The binder covered a largely helical surface of its target, a winged helix-turn-helix transcriptional regulator, where nonpolar and aromatic side chains lay beside several charged ones.

Target sequence: MANLETAFEALGDPTRLAIFQRIATHPHSVGEIASHLPVSRPAVSQHLRVLKDAGLVADVRDGTRRVYEVKPEGIEALRRYLDQVWERNLKAFQAAADRKSREKGSSDDRSSGSPARKKVH

The starting design was an 88-residue minibinder: MTEEEKRDIEDAYEEIEVLKEFRKLIKEKEKKYGKDSPETKAIKKEAEYRAVIAQKQVLNAVRKGNITDLELLEEFRKELKLLEEEIQ

Modelled complex:
Amino acid sequence: MANLETAFEALGDPTRLAIFQRIATHPHSVGEIASHLPVSRPAVSQHLRVLKDAGLVADVRDGTRRVYEVKPEGIEALRRYLDQVWERNLKAFQAAADRKSREKGSSDDRSSGSPARKKVH
Amino acid sequence: MTEEEKRDIEDAYEEIEVLKEFRKLIKEKEKKYGKDSPETKAIKKEAEYRAVIAQKQVLNAVRKGNITDLELLEEFRKELKLLEEEIQ
């Protein structure tokens, strides 16, 4: 199984994504993360283990404390993987768009100018 | 269209706005603190990480088939590239 697919999946969980986003601003301890999110300290630790195993974060000891920071190499590898996925999907979309143009009389559901405004969930 | 599809489309528009806001913020930090300041370097690093998240989120929606609007996807790619250039 590719490490990059594992990293993609690691950021699929909304709570784990939120944890990663906090670490992306500066290094955080488990306690600091837990104080900002509705997630228990044990759950934060479990999420951090998943991120660490995926190569996205690393821990550094600061005396008796452990802080987590983004691993630049892991993020760069994920970025390159995502660029490749983009190229594949754009080619598929261009082919589909060409086919849709030929079928113009049956459906016209382009949503340009559709909701430009973000809705709160 | 499903509620999930609507949400994924709305989120993609929001990701575009996030990228634009980071580009603006980088320019503001450069003007205020200089290109090589710790403040400017910090926001560029944050923007880099956030851009990867944005890309992953939009691509996930594309892989699910929830976004098929080519104009929306090209706008996202354009803003992503503009931000990457600003970071460099």

All structures and outcomes were computed, and none was confirmed by experiment. Each design added substitutions to the best binder so far, termed the reference, and was compared with it.

## Design 1

V52I, Q55I and F76Y altered the binder's second and third helices. Val52 had packed against target Leu78 and Arg79, and Phe76 against Trp86. Gln55 had touched target Leu82 and Trp86 and hydrogen-bonded to Asp83. Predicted affinity diminished. No reliable pose emerged, though isoleucine could not have kept that hydrogen bond.

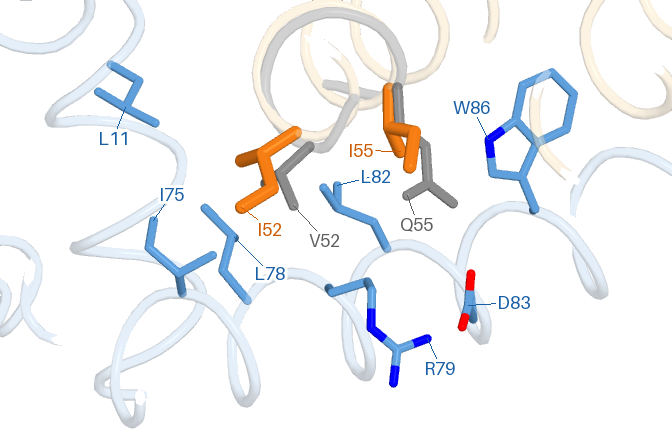
Q55I and V52I overlaid on the reference pose near target Leu78, Leu82 and Asp83, with old side chains gray, new ones orange and target residues blue. Throughout, dashed lines are the polar contacts of just the one model drawn; some don't hold up in repeat predictions, and the text doesn't count them.

## Design 2

E48D shortened a glutamate near the like-charged target Glu76. E71D changed a residue without stable contacts, and E74Y one that grazed target Leu90 and Gln94. As a result, modelled affinity held. Asp48 formed a salt bridge with target Arg79 and Tyr74 packed against Leu90, without net benefit, so the reference stayed.

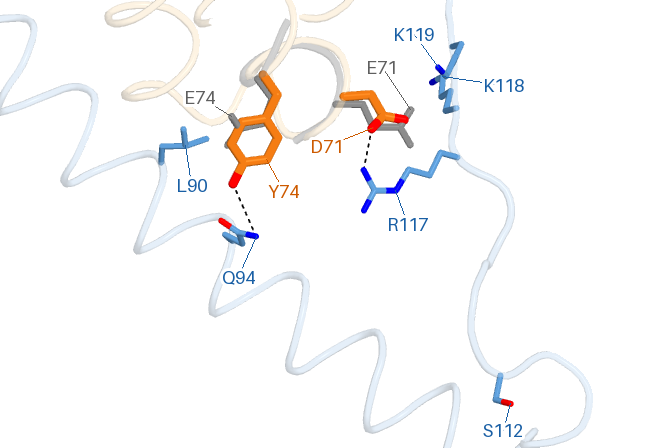
E74Y and E71D with target Leu90 and Gln94.

## Design 3

K56R replaced a lysine that contacted target Phe8 and Leu11 and hydrogen-bonded to the Leu11 backbone. R77T removed an arginine that lay against target Trp86 and Leu90 and paired with Glu87. E71R lay outside the interface. The combination was predicted to be unfavorable. Its placement was uncertain; plausibly, arginine crowded a nonpolar site, or threonine fell short of Glu87.

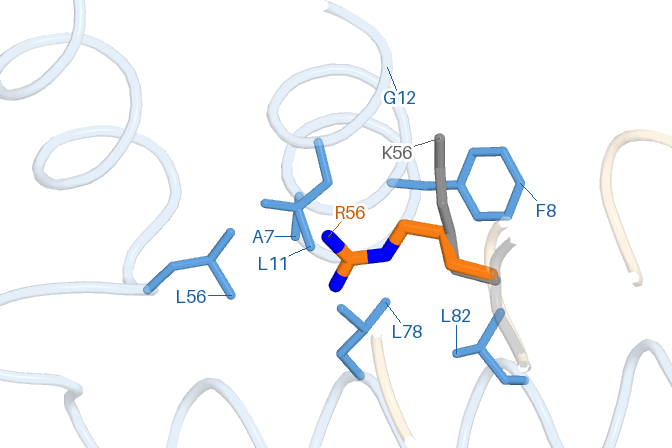
K56R overlaid on the reference pose near target Phe8 and Leu11.

## Design 4

Next came E14D, at a noncontacting position, E46R, where glutamate brushed target Thr25, and L59G, where leucine rested on target Val85. Computed affinity was lowered, with no dependable pose. Glycine offers no side chain for packing and tends to destabilize helices, making L59G a likely contributor.

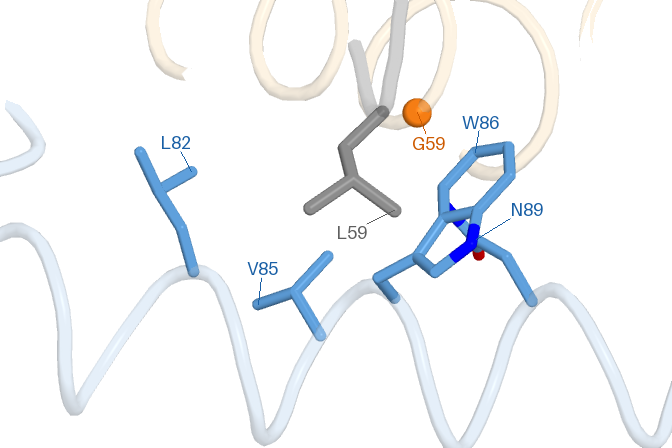
L59G with target Val85 and Trp86.

## Design 5

I53V shortened an isoleucine lying against target Leu17, Phe20 and Gln21. Q55M and R77K changed the partners of target Asp83 and Glu87, respectively. The variant was classed as lowering predicted affinity. The complex was not confidently modelled, and either reduced packing or weakened polar pairing could have been responsible.

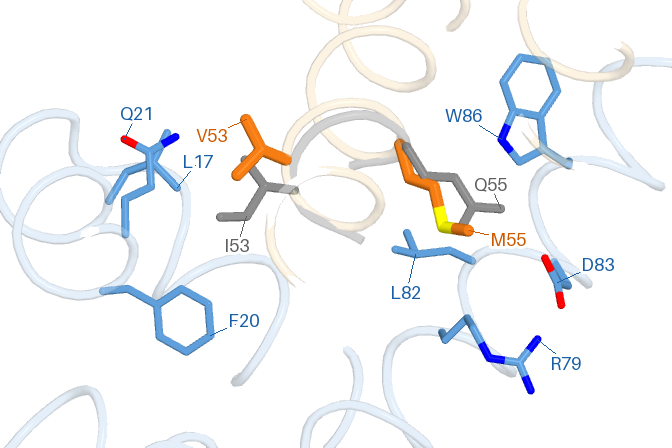
Q55M and I53V overlaid on the reference pose near target Phe20 and Asp83.

## Design 6

L59K and L70I replaced leucines touching target Val85 and Phe93, respectively, while E10L lay away from the interface. Expected affinity fell below the reference. No pose was trustworthy, but a charge at binder position 59 may have suited its nonpolar surroundings poorly.

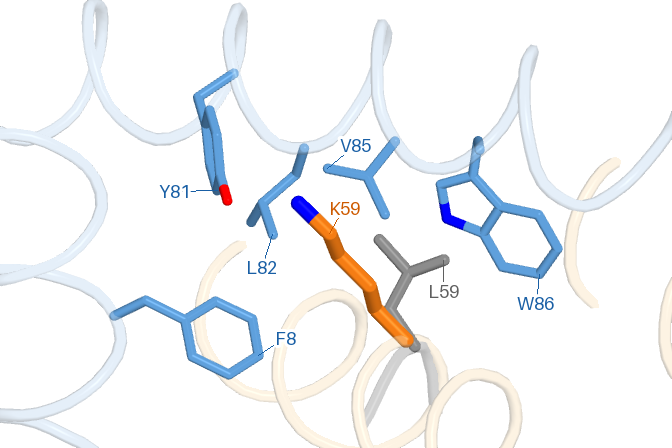
L59K overlaid on the reference pose near target Val85 and Trp86.

## Design 7

I53L reshaped the side chain facing target Leu17, Phe20 and Gln21. It accompanied I67M, at a loop residue skimming target Phe93, and the noncontacting E14N. With these substitutions, predicted affinity decreased. The binder could not be placed reliably, leaving the cause unresolved.

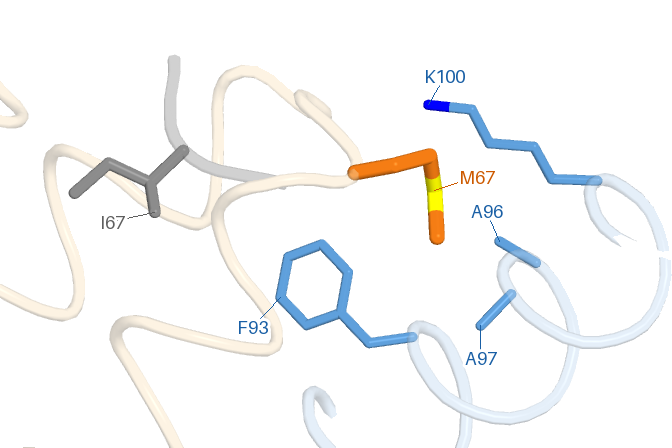
I67M overlaid on the reference pose near target Phe93 and Ala97.

## Design 8

Y49F removed the hydroxyl from a ring contacting target Ala24, Val70 and Ile75, and F76Y added one to the ring against target Trp86. The pair was unfavorable for modelled binding. No credible pose explained why. F76Y, also present in Design 1, might have buried a polar group, but was never tested alone.

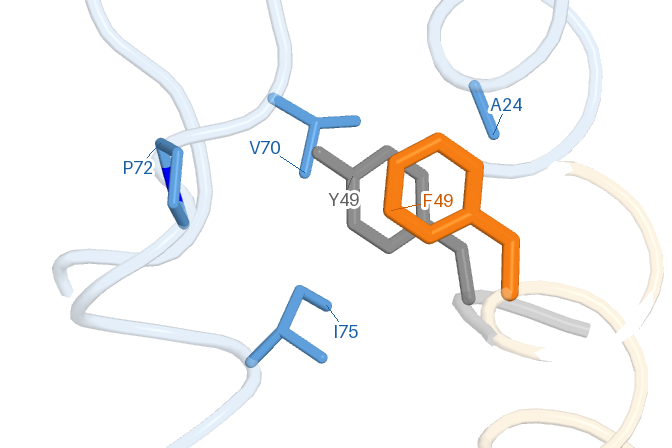
Y49F with target Ala24, Val70 and Ile75.

## Design 9

E46Y, Q55A and L59I changed residues that had grazed target Thr25, hydrogen-bonded to Asp83 and packed against Val85, respectively. Relative to the reference, computed affinity was lowered. The pose was again uncertain, though alanine would have forfeited the hydrogen bond, and β-branched isoleucine might have fitted differently from leucine.

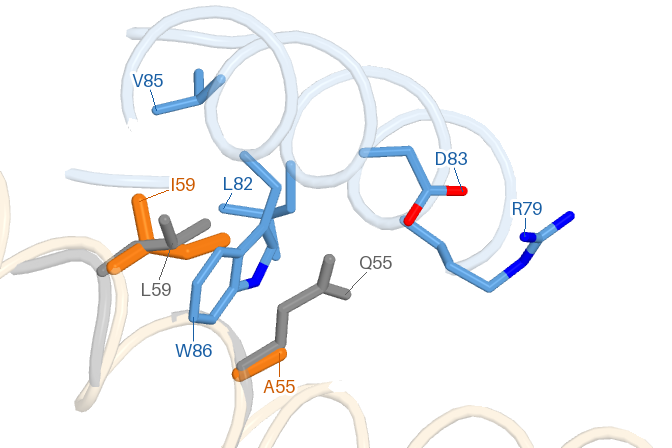
L59I and Q55A overlaid on the reference pose near target Asp83 and Val85.

## Design 10

R77Y replaced the arginine paired with target Glu87, and E10S a glutamate without lasting contacts. The variant was predicted to be affinity-lowering and lacked a convincing pose. As with threonine and lysine earlier, the replacement may have failed to match arginine's combination of reach and positive charge.

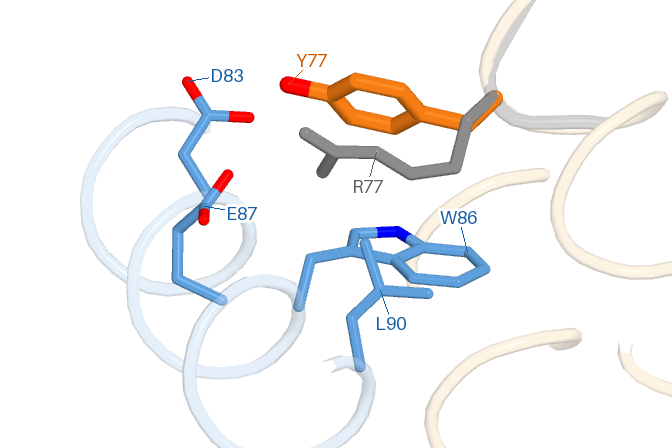
R77Y overlaid on the reference pose near target Trp86, Glu87 and Leu90.

## Design 11

Q55R replaced the glutamine bonded to target Asp83, and K56V the lysine against target Phe8 and Leu11. Predicted affinity improved greatly, and this design became the reference.

Arg55 formed a salt bridge with target Asp83 and packed against Leu82 and Arg79, despite sharing the latter's charge. Val56 contacted target Phe8, Leu11, Leu17 and Leu82, and binder Arg63 also reached Phe8. The pair probably matched charge to an acidic residue while withdrawing it from a hydrophobic patch, although their contributions were not separated.

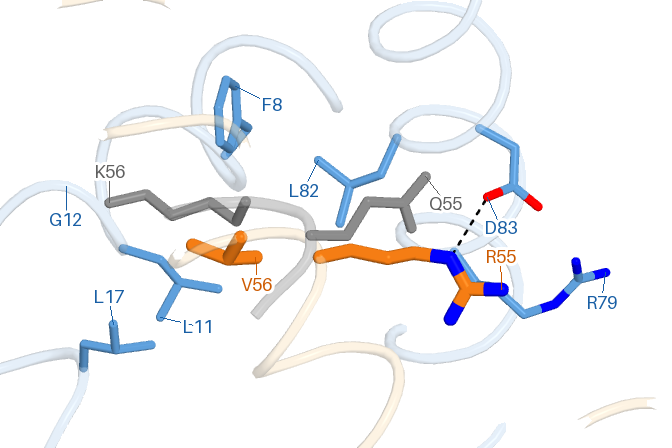
Q55R and K56V with target Phe8, Leu11, Leu82 and Asp83.

## Design 12

E46Q neutralized the glutamate brushing target Thr25, A51I enlarged a noncontacting residue, and L70P replaced the leucine on target Phe93. As a result, modelled affinity increased, and all three were carried forward.

Gln46 and Ile51 made no persistent contacts, and Pro70 only grazed target Gln94. The benefit was probably indirect. Binder Arg55 left target Arg79 and packed against Trp86, binder Glu48 no longer sat near target Glu76, and binder Asn60 hydrogen-bonded to the target Leu11 backbone.

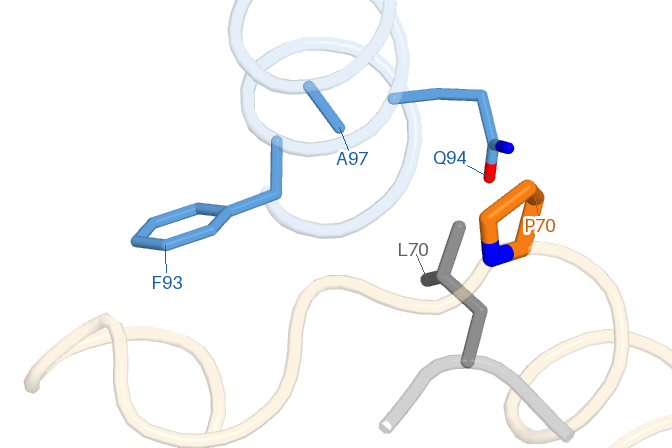
L70P with target Phe93, Gln94 and Ala97.

## Design 13

V56A trimmed the valine against target Phe8, Leu11 and Leu82. L73I altered a contact with target Leu90, and E17R a position outside the interface. Together they had no appreciable effect on predicted binding, and the reference was kept. Ala56 touched target Phe8, Leu78 and Leu82, while Ile73 retained Leu90. Binder Asn60 and Arg63 also met Phe8, perhaps compensating for the smaller side chain.

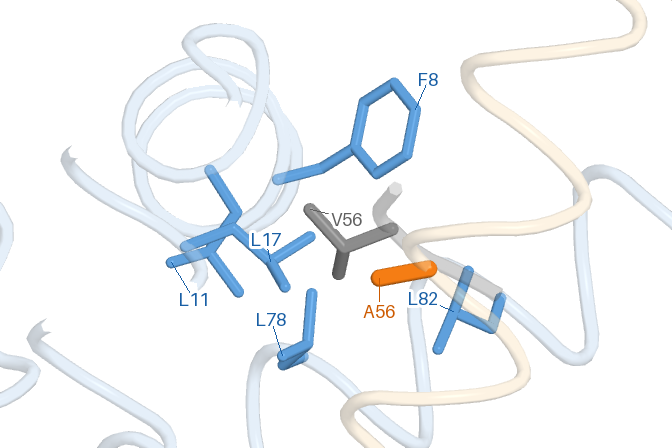
V56A with target Phe8, Leu78 and Leu82.

## Design 14

V52I enlarged the valine against target Leu78 and Arg79. R55K replaced the arginine bonded to target Asp83 and the Leu82 backbone, and N60I the asparagine bonded to the target Leu11 backbone. Computed affinity was sharply lowered.

Ile52 additionally reached target Leu82 and Ile60 touched Phe8, but Lys55 kept only its packing against Leu82 and Trp86. The salt bridge and both backbone hydrogen bonds disappeared, which probably outweighed the contacts gained here and elsewhere.

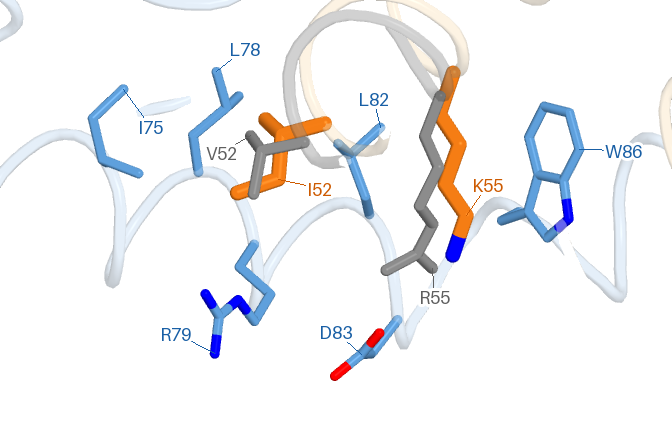
V52I and R55K with target Leu78, Leu82, Asp83 and Trp86.

## Design 15

I53E introduced a charge where isoleucine had packed against target Phe20 and Gln21, while Y13M and E14K changed noncontacting residues. The variant was predicted to be strongly affinity-lowering.

Glu53 hydrogen-bonded to target Gln21 and lay against Leu17 and Phe20. The pose shifted, separating binder Gln57 from target Leu17 and breaking the bond from binder Asn60 to target Leu11. Partly burying a carboxylate was probably costly.

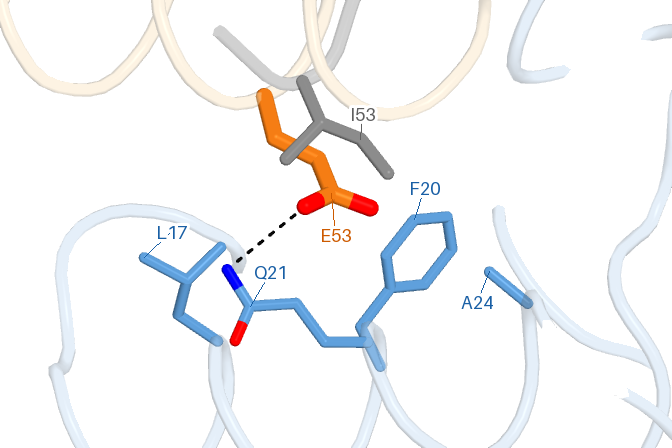
I53E with target Leu17, Phe20 and Gln21.

## Design 16

E10A removed a glutamate that brushed target Ala116, E14A one without stable contacts, and P70E the proline grazing target Gln94. Expected affinity was retained, and the reference stood. Neither alanine engaged the target, and Glu70 approached the like-charged target Asp98 without evident penalty, perhaps because this edge was exposed to solvent.

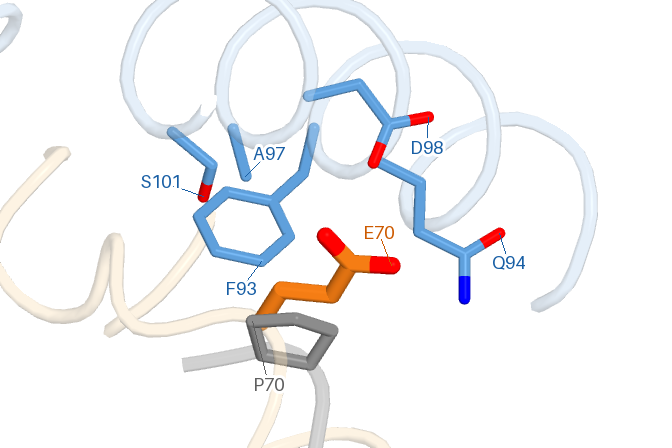
P70E with target Gln94 and Asp98.

## Design 17

R63N shortened an arginine packed against target Asn89, while E5Q and D69S neutralized noncontacting binder residues. As a result, predicted affinity increased, and all three were adopted. Asn63 only skimmed target Phe8 and Asn89, and Gln5 and Ser69 remained clear of the target. Binder Leu80 gained contact with target Trp86, but the contacts did not clearly explain the improvement.

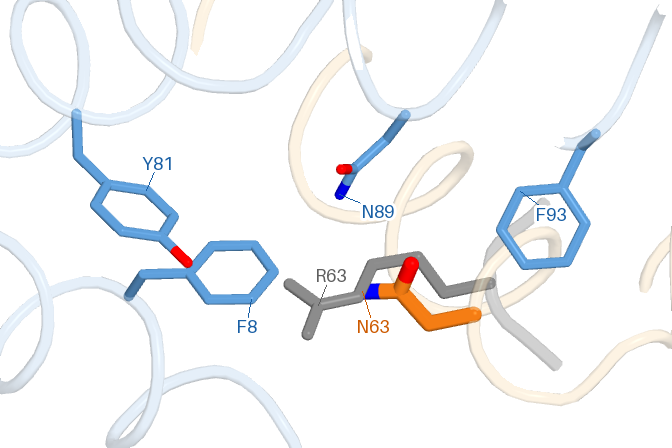
R63N with target Phe8 and Asn89.

## What the predictions favored

Design 17 was the best overall, with a confidently modelled interface and far higher predicted affinity than the start. It carried E5Q, E46Q, A51I, Q55R, K56V, R63N, D69S and L70P.

Final sequence: MTEEQKRDIEDAYEEIEVLKEFRKLIKEKEKKYGKDSPETKAIKKQAEYRIVIARVQVLNAVNKGNITSPELLEEFRKELKLLEEEIQ

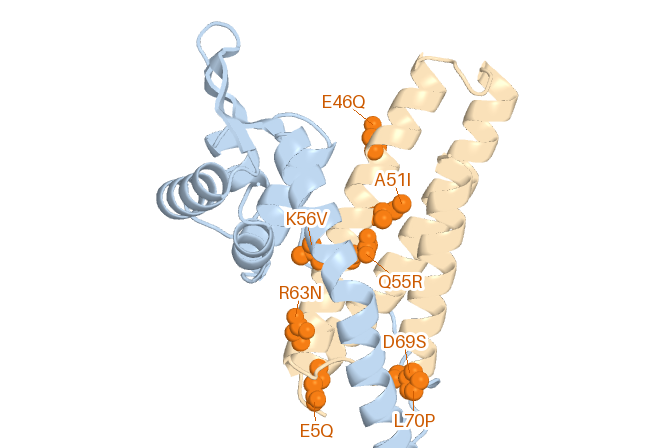
The final complex, with the target pale blue, the binder pale orange and side chains differing from the start as orange spheres.

The binder's second helix carried most of the interface. The predictions favored a small nonpolar residue, valine or alanine, at position 56 against target Phe8 and Leu82. They also favored Arg55 paired with target Asp83, and Asn60 bonded to the target Leu11 backbone. Around these, binder Tyr49 covered target Val70 and Ile75, Val52 met Leu78, and Ile53 met Phe20. Binder Val58, Leu59, Phe76 and Leu80 surrounded target Trp86, while binder Val62 touched target Phe93 and binder Arg77 paired with target Glu87. Position 70 tolerated proline or glutamate, and position 73 leucine or isoleucine.

The predictions argued most strongly against a carboxylate at binder position 53 and against trading the polar bonds of positions 55 and 60 for packing. Every design that replaced Ile53, Leu59, Phe76 or Arg77 also fared worse, although substitutions always came in combination, so these preferences remained inferences.